The target is a LysR substrate-binding domain-containing protein from Lactiplantibacillus.

Target sequence: MVPERATDLRVSILEEHQMQVLANVNSPLSHLKTIRATDLQGVPIIARPKHALPRLALEQYCQRGHIQPKIVYEAATNALVEGLVAQNVGVGVVIADSVVLSDQVVGIPLAAQEQLHCYMQLAVRKSFLPNANQQRCIDVLRQIRRAN

Starting binder sequence: MSFSAEEIFEQLVEMAEDADDDDSDVYLVLRSEKGKVTEFDLEIAKANRDDAFKILRNLLKRRQ

Co-folded model of the target and the binder:
Amino acid sequence: MVPERATDLRVSILEEHQMQVLANVNSPLSHLKTIRATDLQGVPIIARPKHALPRLALEQYCQRGHIQPKIVYEAATNALVEGLVAQNVGVGVVIADSVVLSDQVVGIPLAAQEQLHCYMQLAVRKSFLPNANQQRCIDVLRQIRRAN
Amino acid sequence: MSFSAEEIFEQLVEMAEDADDDDSDVYLVLRSEKGKVTEFDLEIAKANRDDAFKILRNLLKRRQ
């Protein structure tokens, strides 16, 4: 039986994020307005380790698109993914805003009908008793979507 | 708002740092699902903590 710790949390969605493909400016993919899963077939991919969210999202995207990703390198960080893309080793798959892009790298969103959404969520234990500053922080974070 | 983006971020990091002991009062969870958080989601959140914090920090800075 799954432990009950997760049921004692109040969950709020702070922001929605989208996947994007990182491509070298000289890559054929760099001129596409959106990336379909079929555009990744046979393309060398630099992937994050298993259990990293970008890796899980990549595998889900490829599964939904009925392709097998051609993973040629496993990079421990988003910065290393960007750096290898900048050297035109392959394309990377990251969650938007997760890495600073150099001038050699562009981020290209997934096609709208195939877009995967990732949700940044704040989970606060119901028994947690925040002090005034902590409560203020939680309140600001919970309103981040409405500020836009 | 009196809080700067950096102050909000630092406060969040402090609240979530107690998560290192298997159980925390606050988690920052980045996932493709909504609804109730499962124990697996907490495992994933721990594994992706640095990525999630980096994304949030950048978002807070842009919103100022």
């Amino acid at each position: 039986m799954v432990p009950e710790r997760a049921t004692d949390l109040r969950v709020s969605i702070l922001e929605e994020h989208q996947m994007q493909v990182l491509a070298n400016v000289n890559s054929p993919l760099s001129h596409l307005k959106t990336i379909r899963a079929t555009d990744l077939q046979g393309v060398p991919i630099i992937a994050r380790p298993k259990h990293a969210l970008p890796r899980l999202a990549l595998e889900q995207y490829c599964q939904r698109g009925h392709i097998q990703p051609k993973i040629v390198y496993e990079a421990a960080t988003n910065a290393l993914v960007e750096g290898l893309v900048a050297q035109n080793v392959g394309v990377g798959v990251v969650i938007a805003d997760s890495v600073v892009l150099s001038d050699q790298v562009v981020g290209i969103p997934l096609a709208a009908q195939e877009q995967l959404h990732c949700y940044m969520q704040l989970a606060v234990r119901k028994s947690f008793l925040p002090n005034a500053n902590q409560q203020r922080c939680i309140d600001v974070l919970r309103q981040i979507r409405r500020a836009n | 708002m009196s809080f700067s983006a950096e102050e909000i971020f630092e406060q969040l990091v402090e609240m979530a740092e107690d998560a290192d002991d298997d159980d925390s009062d606050v988690y920052l969870v980045l996932r493709s699902e909504k609804g109730k958080v499962t124990e697996f989601d907490l495992e994933i959140a721990k594994a992706n903590r640095d990525d999630a914090f980096k994304i949030l920090r950048n978002l807070l800075k842009r919103r100022q």

All structures and effects on binding described here are computed predictions, untested by experiment.

The first step changes the binder's alanine 47 to threonine and isoleucine 55 to aspartate, both in its second helix. Ala47 grazes the target's His51, while Ile55 packs against its His17, Ile95, Ser98 and Met120. The pair is expected to hurt. Thr47 finds no steady partner and Asp55 only brushes target Met120, suggesting that a short, charged side chain cannot fill this partly hydrophobic patch.

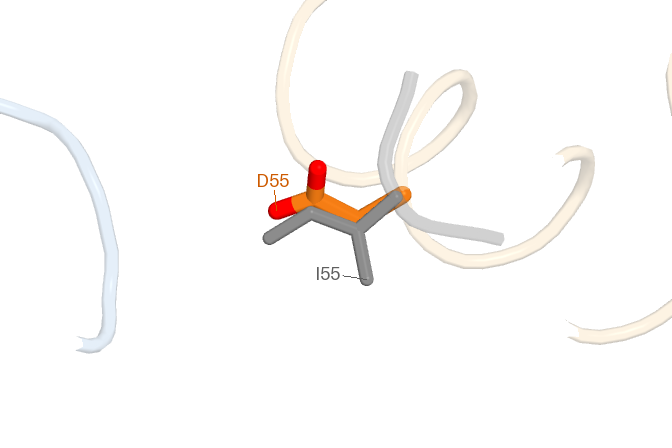
Isoleucine 55 to aspartate, old side chain gray and new orange, with no target residue (blue in these close-ups) near enough to draw. Each close-up shows one of several predicted models, with close polar atoms joined by dashes; the discussion ignores those that don't recur across predictions.

Again from the starting binder, step 2 changes methionine 1 to glutamate, isoleucine 55 to arginine and leucine 59 to threonine. Met1 skims target Arg136, Ile55 fills its patch, and Leu59 lies against target Glu15 and His17. The set is predicted to be tolerated, with no gain. Glu1 makes no lasting contact, and Thr59 hydrogen-bonds to target Glu15. Arg55 hydrogen-bonds to target His17 and the Ala96 backbone, and its long stem probably preserves packing that aspartate cannot.

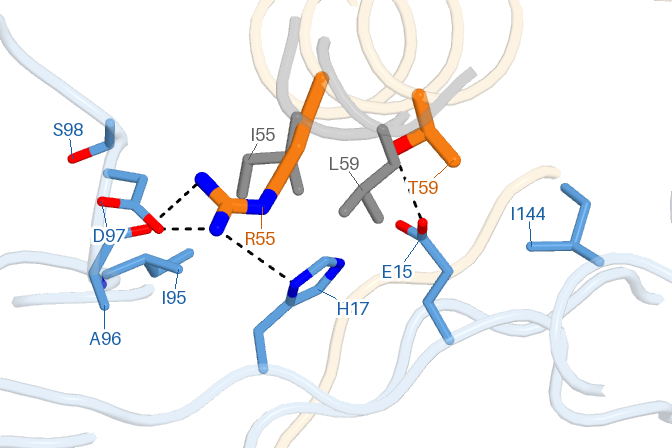
Isoleucine 55 to arginine and leucine 59 to threonine, with target Glu15, His17 and Ile95.

Step 3 changes tyrosine 27 to arginine, glutamate 33 to isoleucine and arginine 63 to valine. On the binder's strand, Tyr27 packs against target Leu9. The Glu33 backbone bonds to target Gln121, and Arg63 engages target Glu15 and Ile144. These changes are predicted to be very damaging. Arg27 sits near the target's Arg125, where repulsion is likely. Ile33 loses its hydrogen bond, and Val63 keeps the packing but no polar links.

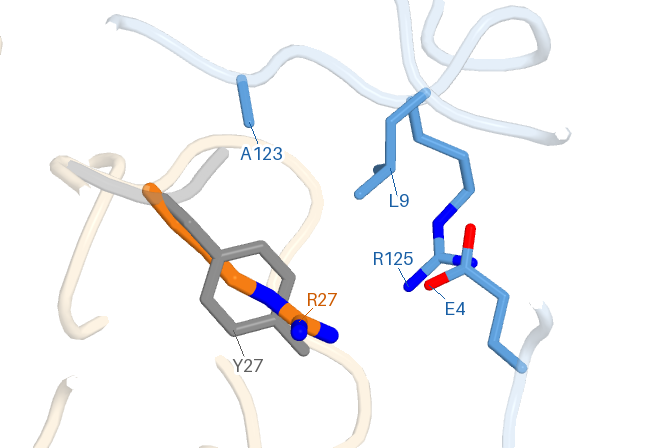
Tyrosine 27 to arginine, with target Leu9, Ala123 and Arg125.

Step 4 stays in the second helix: alanine 52 to glutamine, leucine 56 to tyrosine and arginine 62 to tyrosine. Ala52 grazes target Met120, Leu56 packs against that residue and target Leu141, and Arg62 pairs with target Asp97. A large loss of binding is expected. Gln52 adds nothing and Tyr62 gives up the salt bridge. Tyr56 additionally reaches target Leu14, though its bulk may crowd the site.

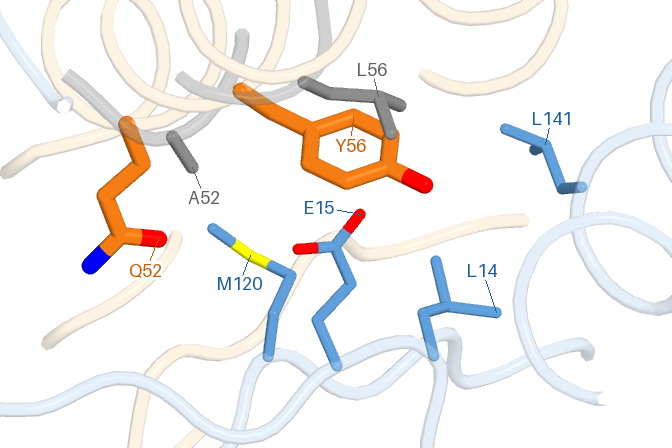
Leucine 56 to tyrosine and alanine 52 to glutamine, with target Leu14, Met120 and Leu141.

Next come glutamate 33 to methionine, glutamate 39 to valine and asparagine 48 to aspartate. Glu33 bonds to target Gln121, Glu39 pairs with target Arg5, and Asn48 hydrogen-bonds to the target backbone at His51 and Leu53. The combination is expected to hurt badly. Met33 rests on target Tyr119, but Val39 loses contact. Asp48 drops the bond to target His51, plausibly because a carboxylate lacks the amide's hydrogen-bond donor.

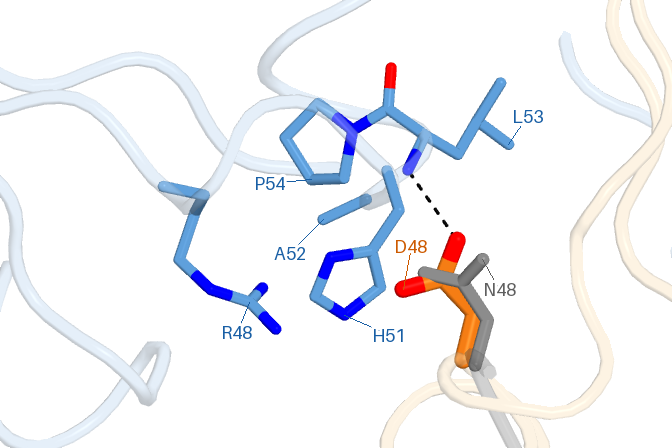
Asparagine 48 to aspartate, with target His51, Ala52 and Leu53.

Step 6 changes leucine 42 to lysine, leucine 60 to histidine and arginine 63 to histidine. Leu42 covers target Ala6 and Leu9, Leu60 covers target Leu141 and Ile144, and Arg63 bridges to target Glu15. The result is predicted to be severely damaging. Neither histidine holds a contact, and Lys42 merely grazes target Met1. Stripping away hydrophobic packing is a likely cause.

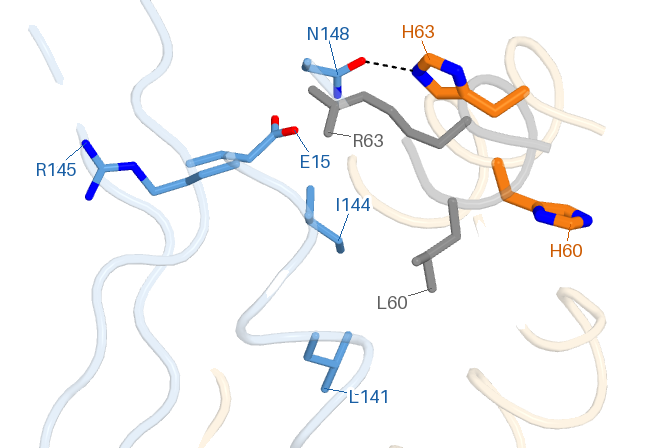
Arginine 63 to histidine and leucine 60 to histidine, with target Glu15, Leu141 and Ile144.

In step 7 the changes are phenylalanine 3 to methionine, isoleucine 8 to methionine and arginine 31 to lysine. Phe3 lies against Asn133 and Arg136 of a target helix, and Ile8 against its Val140 and Leu141. Arg31 bonds to target Gln121 and the Tyr119 backbone. This set is expected to help, and it becomes the working design. Both methionines reach target Cys137, and Lys31 keeps the backbone pairing while losing the bond to target Gln121. Flexible side chains may fit the helix better, although no single change can be credited.

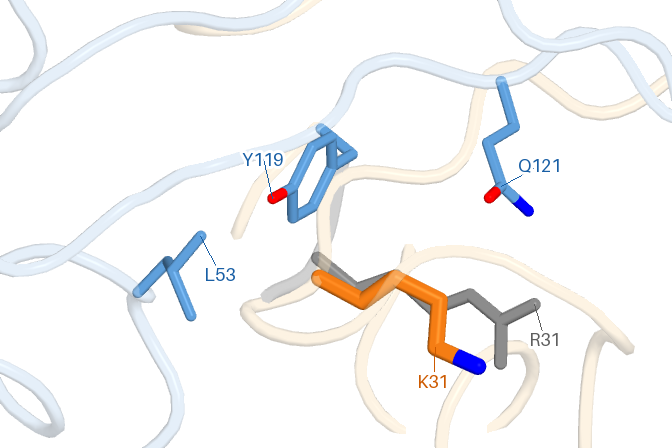
Arginine 31 to lysine, with target Tyr119 and Gln121.

Step 8 changes methionine 15 to glutamine and asparagine 48 to serine. Met15, in the first helix, nestles among target Phe128, Gln134 and Ile138, while Asn48 grips the target's His51 loop. Together they are predicted to be highly damaging. Gln15 trades its packing for a hydrogen bond to target Gln134, and Ser48 seems too short to reach the backbone.

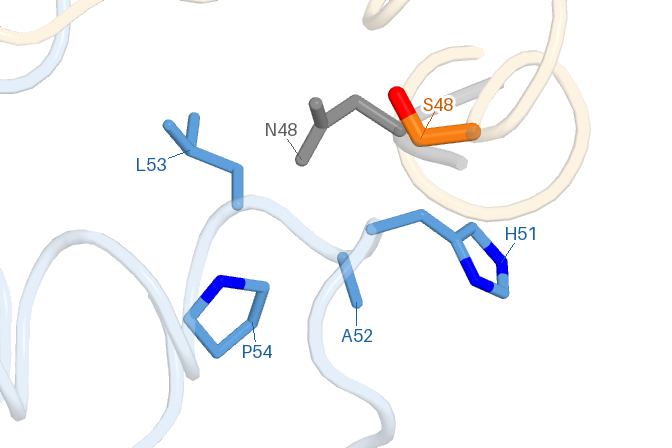
Asparagine 48 to serine, with target His51, Ala52 and Leu53.

The ninth step combines aspartate 25 to tyrosine, leucine 42 to glutamine and asparagine 48 to valine. Asp25 forms a salt bridge with target Arg125, Leu42 packs against target Arg5, Ala6 and Leu9, and Asn48 holds the target backbone. Predicted binding suffers greatly. Tyr25 packs on target Arg125 and Gln42 hydrogen-bonds to it, but these probably cannot replace the salt bridge, the leucine's wider packing and the bonds that Val48 cannot form.

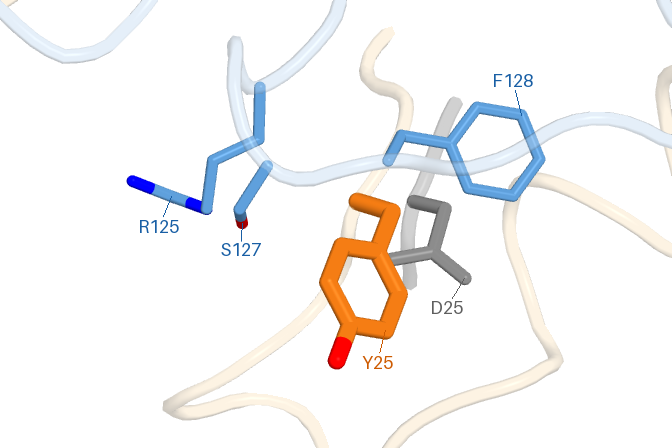
Aspartate 25 to tyrosine, with target Arg125 and Phe128.

Step 10 changes valine 26 to leucine, lysine 34 to methionine and alanine 47 to lysine. Val26 touches target Phe128, Lys34 touches target Ile13 and Tyr119, and Ala47 touches target His51. The changes are expected to hurt. Leu26 shifts to target Leu122 and Val124, while the others keep their partners. The binder's Asp25 loses its salt bridge, which may contribute.

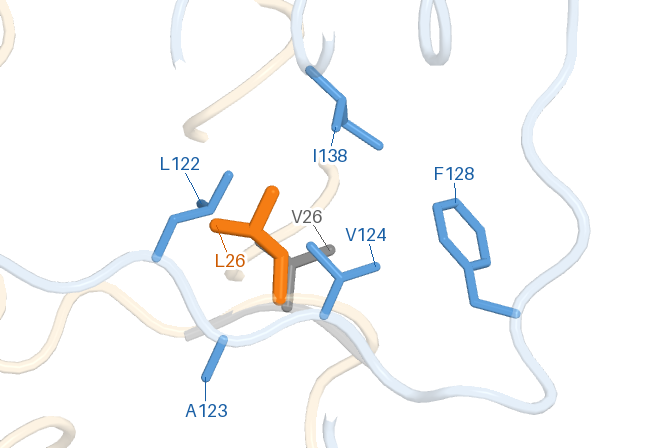
Valine 26 to leucine, with target Leu122, Val124 and Phe128.

Aspartate 21 to asparagine, lysine 34 to isoleucine and leucine 59 to glutamine make up step 11. Asp21 skims target Arg5, Lys34 rests on target Ile13 and Tyr119, and Leu59 now lies against target Glu15 and Ile144. The prediction is that they are damaging. Asn21 loses contact, Ile34 keeps the same partners, and Gln59 bonds to target Glu15 but leaves Ile144. Since Thr59 made a similar bond in a tolerated set, the cause is unclear.

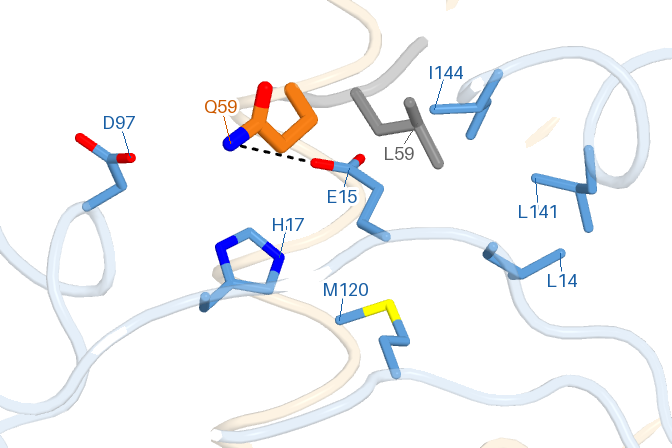
Leucine 59 to glutamine, with target Glu15, His17 and Ile144.

Step 12 changes glutamate 39 to aspartate and asparagine 48 to leucine. Glu39 pairs with target Arg5 and bonds to the backbone there and at Ala6, while Asn48 bonds to the His51 loop of the target. This step is expected to hurt. The shorter Asp39 keeps its backbone bonds but not the salt bridge. Leu48 preserves packing without hydrogen bonds, suggesting that shape alone is insufficient.

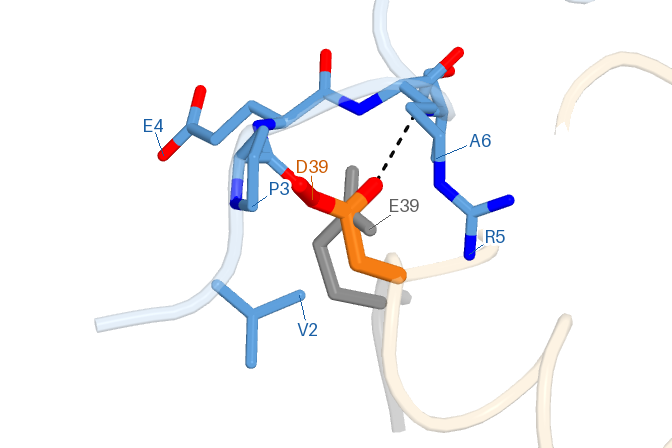
Glutamate 39 to aspartate, with target Glu4, Arg5 and Ala6.

Step 13 brings glutamine 11 to leucine, leucine 42 to tyrosine and asparagine 48 to alanine. Gln11 touches target Cys137, Leu42 sits on target Arg5, Ala6 and Leu9, and Asn48 holds the target backbone. The trio is predicted to be very damaging. Leu11 moves to target Asn133 and Gln134, Tyr42 makes no steady contact, and Ala48 only brushes target Leu53. The second helix probably loses too much of its hold.

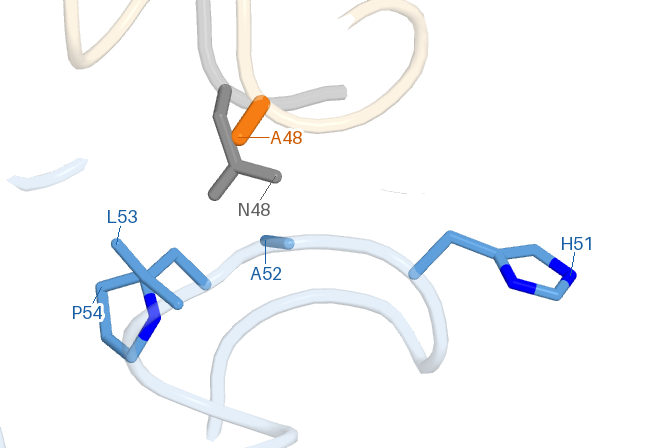
Asparagine 48 to alanine, with target His51, Ala52 and Leu53.

In step 14, the changes are serine 24 to glutamine and aspartate 51 to glutamate. The Ser24 backbone bonds to target Arg125, and Asp51 engages target Arg48 and Asn78. They are expected to hurt. Those links all survive, and Glu51 adds packing against target Ile95 and Ser98. Its extra length may displace the binder's Lys54 and Ile55, which both leave target Ser98.

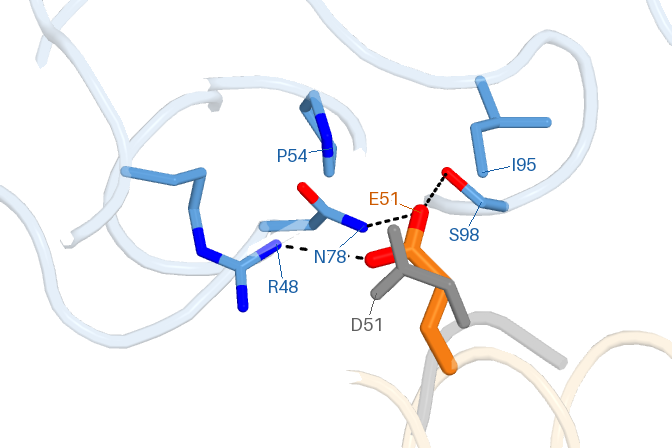
Aspartate 51 to glutamate, with target Arg48, Asn78, Ile95 and Ser98.

Step 15 changes methionine 15 to valine, leucine 30 to isoleucine and alanine 47 to leucine. Met15 packs against target Phe128, Gln134 and Ile138, Leu30 against target Cys118 and Met120, and Ala47 against target His51. Heavy damage to binding is predicted. Ile30 adds target Leu53 and Ile95, and Leu47 keeps its partner. Val15, like glutamine before it, misses target Ile138, so methionine's nonpolar reach may matter.

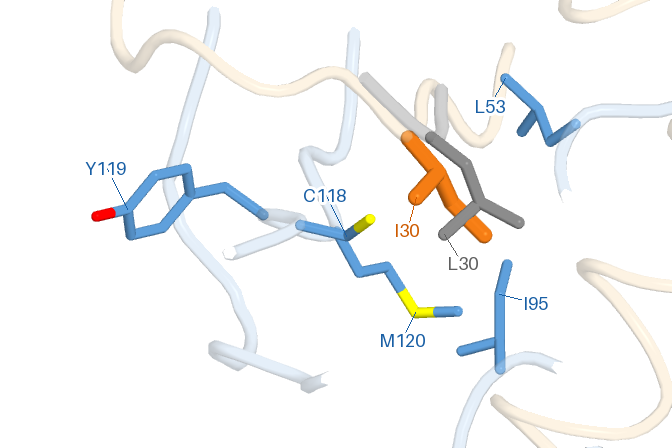
Leucine 30 to isoleucine, with target Leu53, Ile95, Cys118 and Met120.

Step 16 pairs tyrosine 27 to histidine with aspartate 50 to glutamate. Tyr27 packs against target Leu9 and shares backbone bonds with target Ala123, while Asp50 has no steady partner. Both together are predicted to be tolerated, and the working design stands. His27 keeps the backbone pairing but leaves target Leu9, and Glu50 reaches target Thr77. The tyrosine's packing therefore looks dispensable.

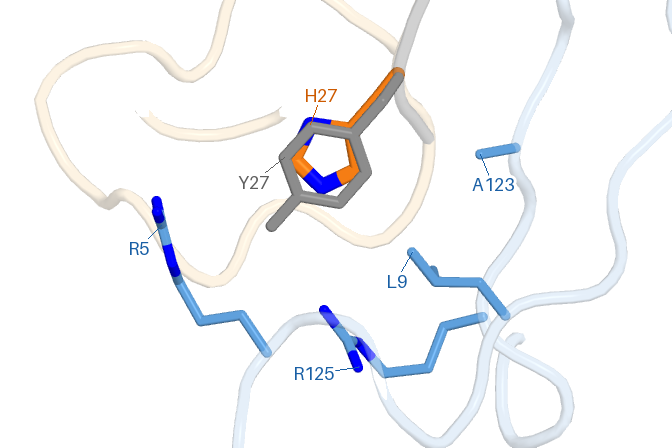
Tyrosine 27 to histidine, with target Leu9, Ala123 and Arg125.

Step 17 changes leucine 12 to phenylalanine, aspartate 25 to alanine and aspartate 51 to glutamate. Leu12 touches target Cys137 and Leu141, Asp25 pairs with target Arg125, and Asp51 engages target Arg48 and Asn78. This is expected to hurt substantially. Phe12 exchanges target Cys137 for Leu122, and Ala25 forfeits the salt bridge. Glu51 keeps its links but may again disturb a neighbor, as the binder's Asn48 lets go of target His51.

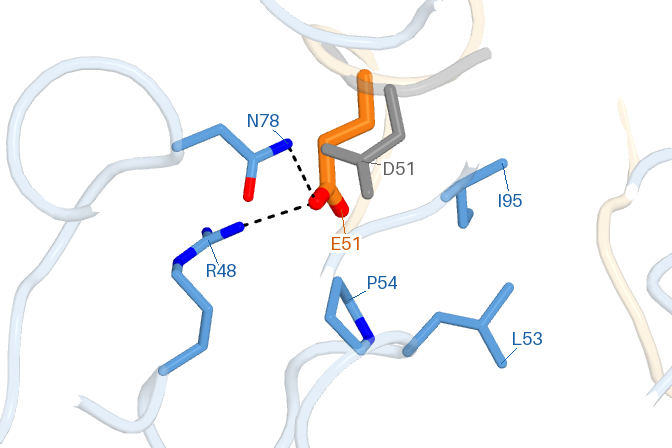
Aspartate 51 to glutamate, with target Arg48, Pro54 and Asn78.

Step 18 changes serine 32 to methionine and isoleucine 55 to leucine. Ser32, just past the binder's strand, only grazes target Leu53, His117 and Tyr119. Ile55 packs against target His17, Ile95, Ser98 and Met120. The pair is predicted to be advantageous and is carried forward. Leu55 keeps the same partners, while Met32 spreads over target Leu53, Leu56, Ala57 and Gln60. Covering that largely hydrophobic helix surface is a plausible reason, though neither change is tried alone.

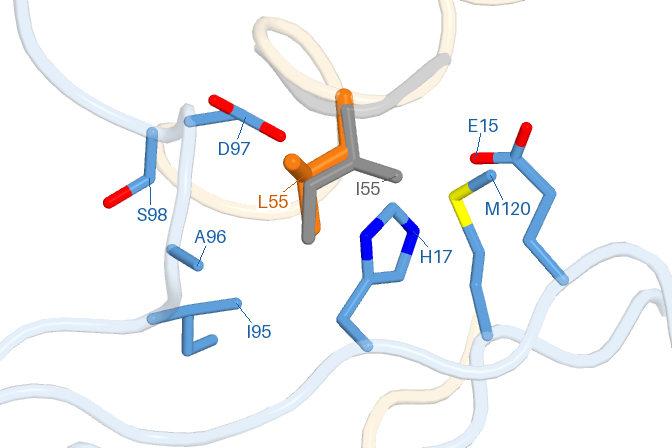
Isoleucine 55 to leucine, with target His17, Ile95, Ser98 and Met120.

This working design is the best overall. It combines the changes of steps 7 and 18 and is predicted to bind far better than the starting binder.

Final binder sequence: MSMSAEEMFEQLVEMAEDADDDDSDVYLVLKMEKGKVTEFDLEIAKANRDDAFKLLRNLLKRRQ

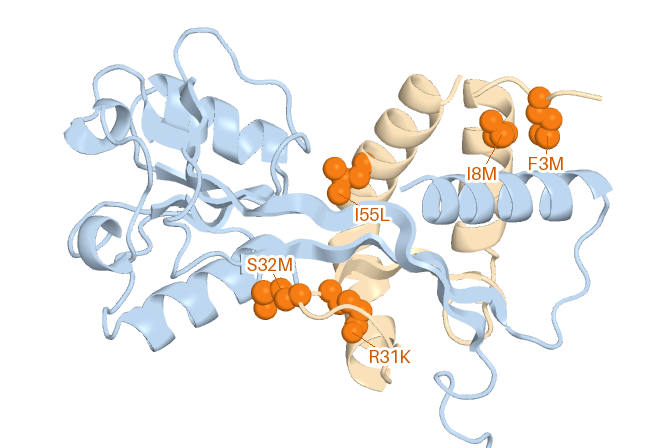
The final complex, target pale blue and binder pale orange, with side chains that differ from the start as orange spheres.

Because the changes come in groups, preferences at single positions are inferences. The predictions favor a binder whose backbone, from positions 25 to 31, pairs with the target strand from Tyr119 to Arg125. Around that strand they favor flexible hydrophobic side chains: methionines at binder positions 3, 8 and 15 along the target's Cys137 helix, methionine at 32 against its Leu53 helix, and leucines at 42 and 55.

The favored polar anchors are the binder's Asn48 on the target backbone at His51 and Leu53, and its Asp25, Glu39 and Asp51 facing target Arg125, Arg5 and Arg48. Every set that replaces one of these fares worse, even when the charge is kept. The predictions also argue against aspartate at binder position 55, a positive charge at 27, and polar or aromatic replacements for the binder's Leu42.